The target was a DUF4365 domain-containing protein.

Target sequence: MTKSAGEHWVCSVLASAGWGAALTRDGLERTDILAVRADGTRRMIEVQVKAASPMPRPNWRCGTKTQLPSLSDREWFVFVALDPTPGQAPTSYVVPRDHVWAAAWMEHQAWLTEPGVPPGKRNTGFDQARVYAPTWEGYRDAWDLLEQPTSQCPVRLPQAWRAWVDDPRVGLPPGHPWGDGLPDWQAVEGP

Starting minibinder sequence: MLSLSELQDLAEEAKKKPEEVAKKLGVENDEDEIFNALKEAGLKNPNITEKEADEVARIFISQ

Folding the sequences together gives this model.
Amino acid sequence: MTKSAGEHWVCSVLASAGWGAALTRDGLERTDILAVRADGTRRMIEVQVKAASPMPRPNWRCGTKTQLPSLSDREWFVFVALDPTPGQAPTSYVVPRDHVWAAAWMEHQAWLTEPGVPPGKRNTGFDQARVYAPTWEGYRDAWDLLEQPTSQCPVRLPQAWRAWVDDPRVGLPPGHPWGDGLPDWQAVEGP
Amino acid sequence: MLSLSELQDLAEEAKKKPEEVAKKLGVENDEDEIFNALKEAGLKNPNITEKEADEVARIFISQ
Repeated sequence: MTKSAGEHWVCSVLASAGWGAALTRDGLERTDILAVRADGTRRMIEVQVKAASPMPRPNWRCGTKTQLPSLSDREWFVFVALDPTPGQAPTSYVVPRDHVWAAAWMEHQAWLTEPGVPPGKRNTGFDQARVYAPTWEGYRDAWDLLEQPTSQCPVRLPQAWRAWVDDPRVGLPPGHPWGDGLPDWQAVEGP
Repeated sequence: MLSLSELQDLAEEAKKKPEEVAKKLGVENDEDEIFNALKEAGLKNPNITEKEADEVARIFISQ
């Protein structure tokens, strides 16, 4: 129910934004929606949808399958927080796959290594990493990001996380492309 | 309203008997539903901080 509601919402927004969108059949692990620009370019994107049921503090499990590297510059996630009121539009966050990989890993790594926590007290593995809605705030309704390849997107993660990139306590996930060159960090404050 | 120790016990029970705890919490037997229900139950108690409620919910998914 939640997944289907999220997918149909995203398809609706993509259609209104000029994409021809199709839901994939079961068995395609990385992609829930394939979309093609309805203009002459025929640009394609692959979208995975992660929807959260209505709750005060929306969050999504972004485990090791979510932390997989991109295979192209066309791979996106849309995180959806469903509204508890029927008929109210969900909140959407449009995030490049490699940004999701970094965010999930960094949020979990920062939690594991939080100063003052006794060694061994936090033992939850990276497959159980969770990303909370405030982490995605800069990506709220960022459908405009889809107009460019994912590799050209600025980072819209929280400003405080920029320091984590260089902090030996946190850093970046091993092998992440940002290790070869960090994009502009353009955190966006919420309303 | 559950105390912190009662919530910790419930989270440990959820590791062993997730269906029973899901029923107690009024949610489906789903990892995300149980995780979030445990956290929200903690947040209903004004004597429990958000950090403590998060730690309780993470007991359920710990190794």

All structures and outcomes here were computed predictions, not laboratory measurements.

The first variant made E31->Y in binder helix 3 and E55->D in helix 4, replacing glutamates salt-bridged to target R61 and R122, respectively. For this binder, the pair was predicted to hinder binding. The variant could not be placed reliably on the target, so no contacts explained the result.

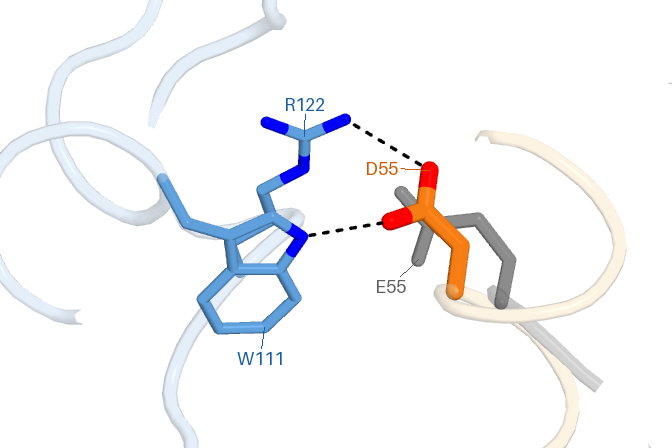
E55->D near target W111 and R122, with the old side chain gray, the new one orange and target residues blue. Throughout, dashed lines are the polar contacts of just the one model drawn; some don't hold up in repeat predictions, and the text doesn't count them.

E50->Q and K51->R changed helix 4 residues that formed salt bridges with target R57 and E114. Their predicted effect on binding was detrimental. No dependable pose emerged, though losing the negative charge opposite R57 may have contributed.

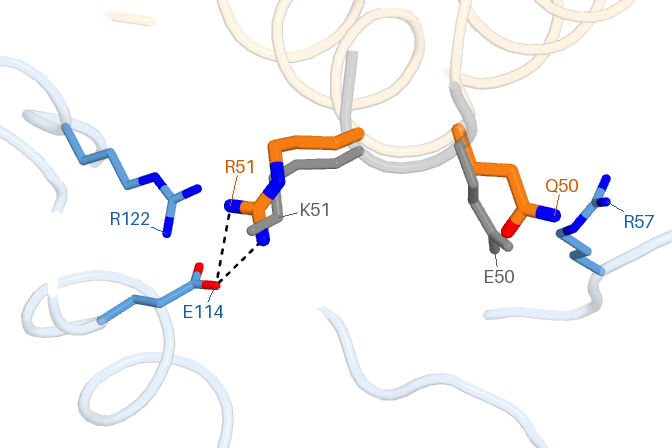
K51->R and E50->Q near target R57, E114 and R122.

E31->T, F35->Y and K51->Y altered the binder's partners for target R61, R130 and E114, respectively. The computed binding outlook was likely negative. The modelled complex was too uncertain to suggest which mutation mattered.

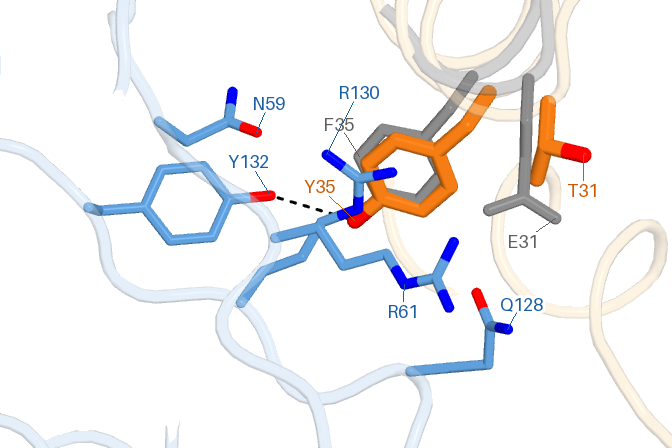
F35->Y and E31->T near target N59, R61, Q128, R130 and Y132.

E31->L and E40->W replaced helix 3 glutamates, the former paired with target R61, the latter with R57 while resting against P56. For this binder, the pair was predicted to be binding-neutral, and the start remained the running best. Binder L31 only grazed the target, W40 still lay against P56, and binder D32 gained a salt bridge to R61, perhaps covering for E31.

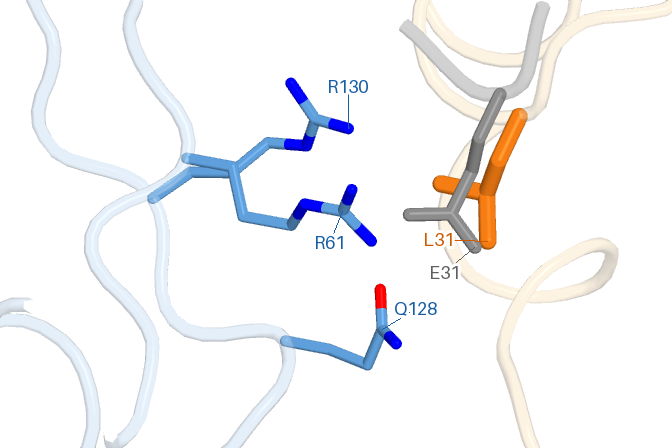
E31->L near target R61, Q128 and R130.

D32->G, F35->L and R58->P replaced an acid and a ring that both met target R130, and an arginine lying against target W111. Their predicted effect on binding was detrimental. The pose was unresolved, but glycine and proline tend to destabilize helices and may have done so here.

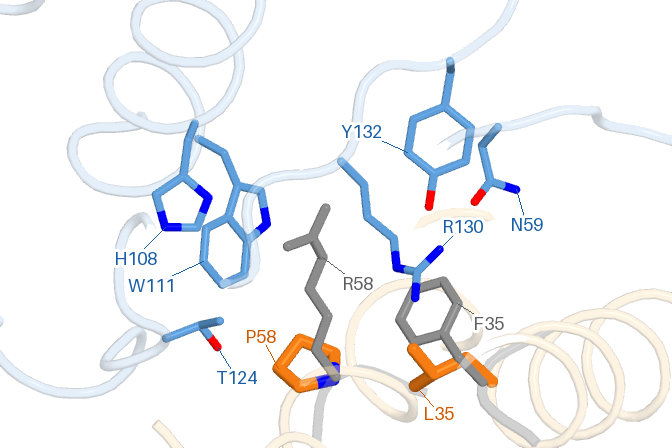
R58->P and F35->L laid onto the earlier design's pose, near target N59, H108, W111, T124, R130 and Y132.

F35->E and Q63->T changed the ring against target R130 and a terminal residue that brushed target N123 and G125. The computed binding outlook was likely negative. Loss of the aromatic surface was a plausible cause, though there was no trustworthy pose to check.

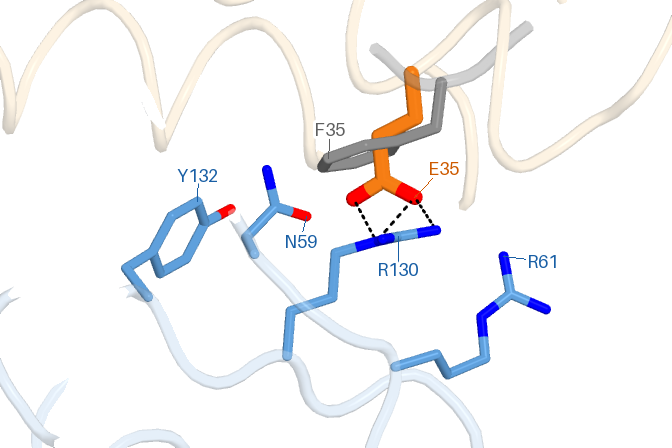
F35->E near target N59, R61, R130 and Y132.

E50->L and E55->I put hydrophobic side chains where glutamates had paired with target R57 and R122. For this binder, the mutations were predicted to hinder binding. Placement was again uncertain; leaving those arginines without their acidic partners may have been costly.

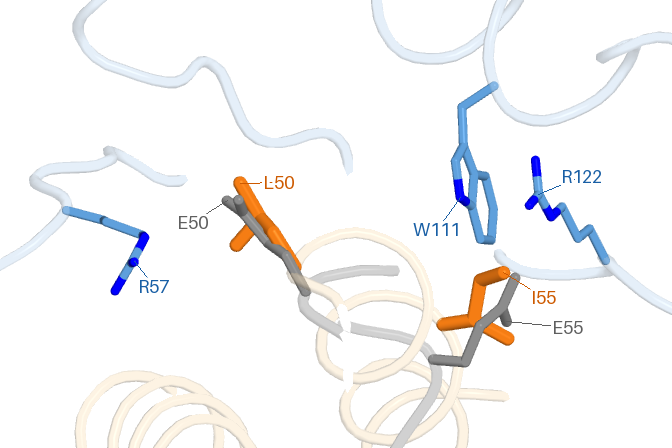
E55->I and E50->L near target R57, W111 and R122.

E55->D and I59->G shortened the partner of target R122 and removed a helix 4 side chain that had no lasting target contact. Their predicted effect on binding was strongly favorable, and this variant became the running best. Binder D55 kept the R122 salt bridge and hydrogen-bonded to target W111, despite sitting near the like-charged target E114. Binder G59 lightly touched target W111 and T124, while binder R58 and D32 gained salt bridges to target E107 and R61. Since E55->D had fared worse alongside E31->Y, removing the isoleucine may have let the shorter acid settle in, but neither mutation was tested alone.

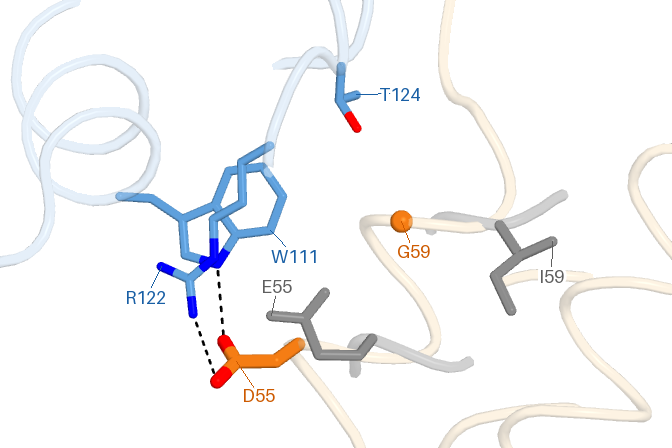
E55->D and I59->G near target W111, R122 and T124.

On that background came E13->K, K39->L and I61->A. Binder E13, in helix 1, had no persistent target contact, K39 in helix 3 skimmed target R57 and Y132, and loop residue I61 leaned on target Q128. The computed binding outlook was likely positive, and all three mutations joined the running best. Binder L39 nestled against target M55 and Y132, A61 still met Q128, and K13 stayed off the interface. Binder R58 gained a hydrogen bond to the backbone of target R130, while binder E40 lost its salt bridge to R57. Leucine plausibly suited the methionine and aromatic ring better than lysine, though its share was not isolated.

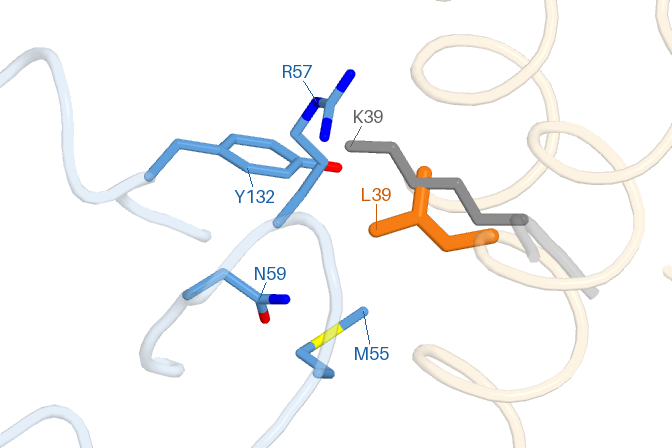
K39->L near target M55, R57, N59 and Y132.

The next variant combined L39->F, D54->E and D55->E. Binder L39 had touched target M55 and Y132, D54 had hydrogen-bonded to Y132, and D55 had engaged target W111 and R122. For this binder, the set was predicted to hinder binding greatly. The pose shifted: F39 met target R57 and Y132, E54 lost the Y132 hydrogen bond, and E55 paired with target K121 and R122 but lost the bond to W111. Binder R58 also lost target E107. The larger side chains probably did not fit the earlier arrangement.

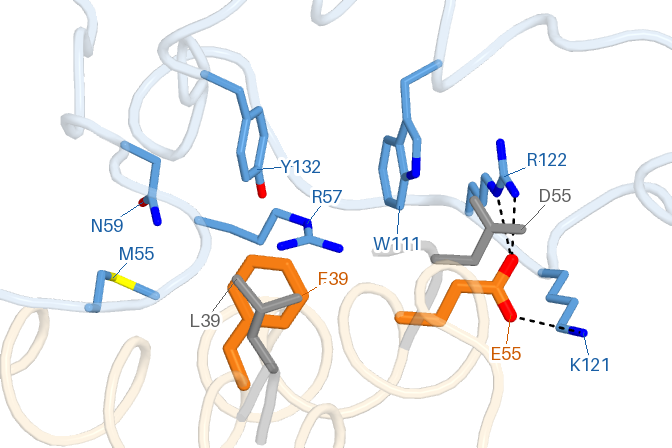
L39->F and D55->E near target M55, R57, W111, K121, R122 and Y132.

F35->W, E40->A and E50->R changed a ring lying against target N59, R130 and Y132, a glutamate against target M55 and P56, and the acid paired with target R57. Their predicted effect on binding was strongly detrimental. Binder W35 hydrogen-bonded to Y132 but lost N59, A40 had no stable contact, and R50 sat close to R57. Charge repulsion and lost packing were both plausible causes.

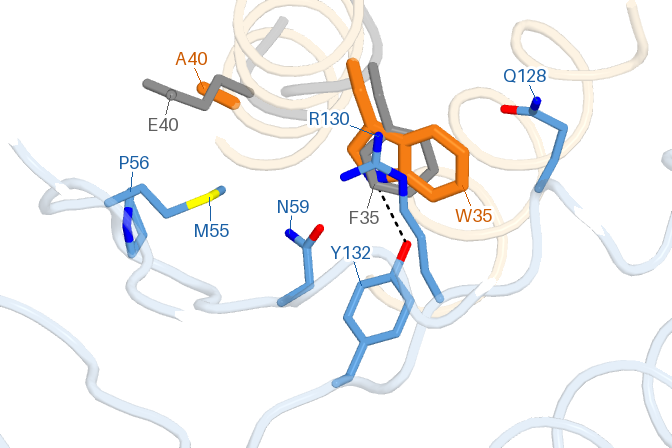
F35->W and E40->A near target M55, P56, N59, Q128, R130 and Y132.

E31->Y, F35->W and D55->E replaced the partner of target R61, the ring against target N59, R130 and Y132, and the acid linking target W111 and R122. The computed binding outlook was likely negative, by a wide margin. Binder Y31 met target Q128 instead of R61, and W35 retained only R130. Binder E55 still reached W111 and R122, so the helix 3 mutations may have mattered more.

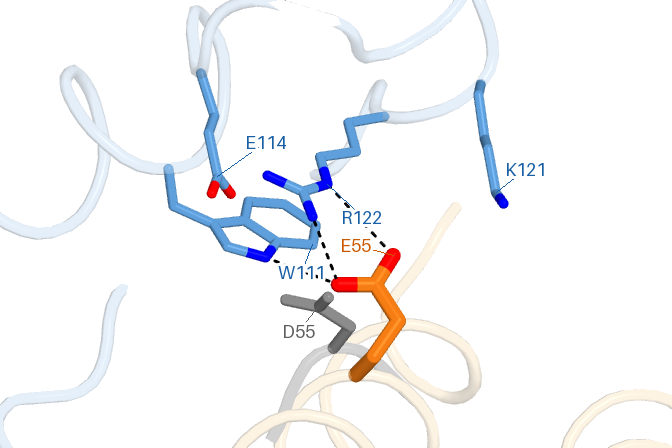
D55->E near target W111, E114, K121 and R122.

K51->Q and R58->W both fell in helix 4. Binder K51 had paired with target E114, while R58 had paired with target E107, lain against W111 and Y132, and hydrogen-bonded to T124 and R130. For this binder, the pair was predicted to hinder binding severely. Q51 only brushed target R122. W58 touched target W111, T124, Q128 and R130 and hydrogen-bonded to Y132, which lost its bond to binder D54. The added bulk apparently could not replace the salt bridges.

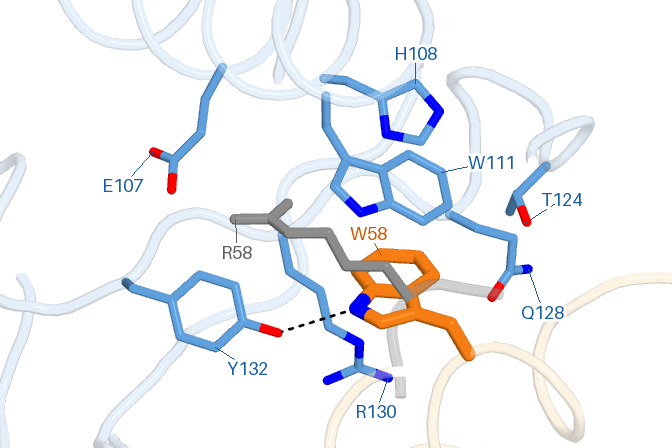
R58->W near target E107, H108, W111, T124, Q128, R130 and Y132.

E31->S, D54->P and S62->G replaced the partners of target R61 and Y132 and a loop residue grazing target Q128. Their predicted effect on binding was strongly detrimental. The new residues made only glancing contacts, and binder L39 also lost Y132. Proline could not supply the aspartate's hydrogen bond and may have distorted helix 4.

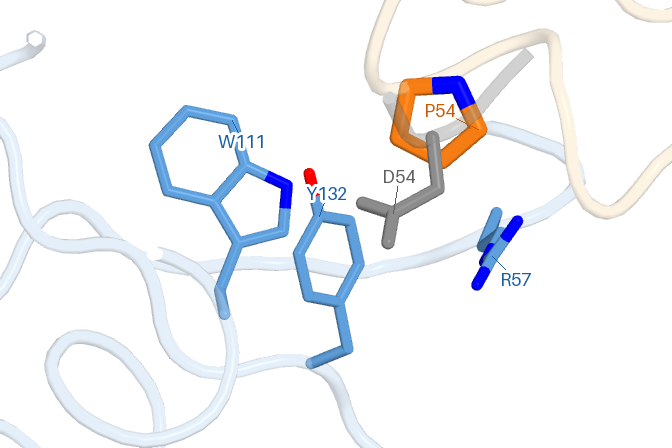
D54->P near target R57, W111 and Y132.

N36->L and F60->N changed a helix 3 residue that touched target M55 and hydrogen-bonded to N59, and a loop residue that skimmed target T124. The computed binding outlook was likely negative, and markedly so. Binder L36 kept M55 without the hydrogen bond, N60 had no lasting contact, and binder L39 lost target M55 and Y132. The asparagine may have held helix 3 in register, though F60->N could also have contributed.

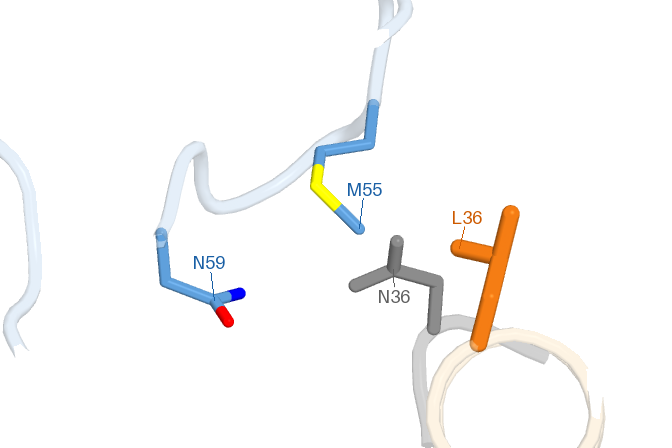
N36->L near target M55 and N59.

The best design overall carried E13->K, K39->L, E55->D, I59->G and I61->A. It had a confidently modelled interface and was predicted to bind far better than the start.

Final sequence: MLSLSELQDLAEKAKKKPEEVAKKLGVENDEDEIFNALLEAGLKNPNITEKEADDVARGFASQ

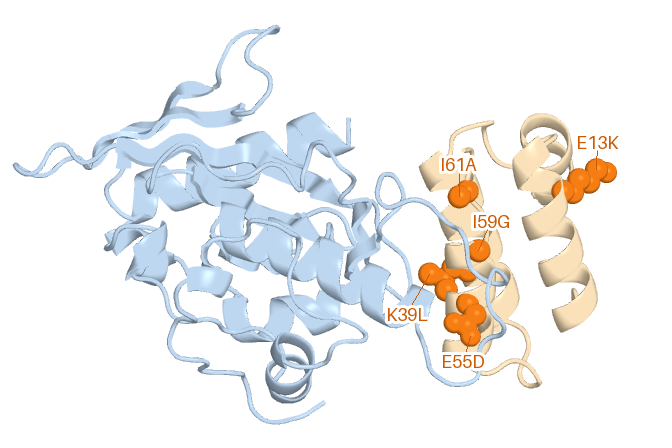
The final complex, with the target pale blue, the binder pale orange and side chains that differ from the start as orange spheres.

The predictions favored a binder whose helices 3 and 4 offered acids to the target's arginines: E31 and D32 for R61, D32 for R130, E50 for R57 and D55 for R122. Of these, E31 was replaceable in one neutral variant. Positive binder residues K51 and R58 answered target E114 and E107, with R58 also lying against target W111 and Y132. Around target M55, N59 and Y132, the preferred binder had phenylalanine at 35, leucine at 39, and short hydrogen-bonding side chains at 36 and 54. Small residues at binder positions 59 and 61 accompanied the gains.

The predictions disfavored variants that enlarged binder F35, L39 or D54, removed the charge at 50 or 58, lost the polar group at 36, or put proline in helix 4. Every variant combined mutations, so these preferences for individual positions remained inferences.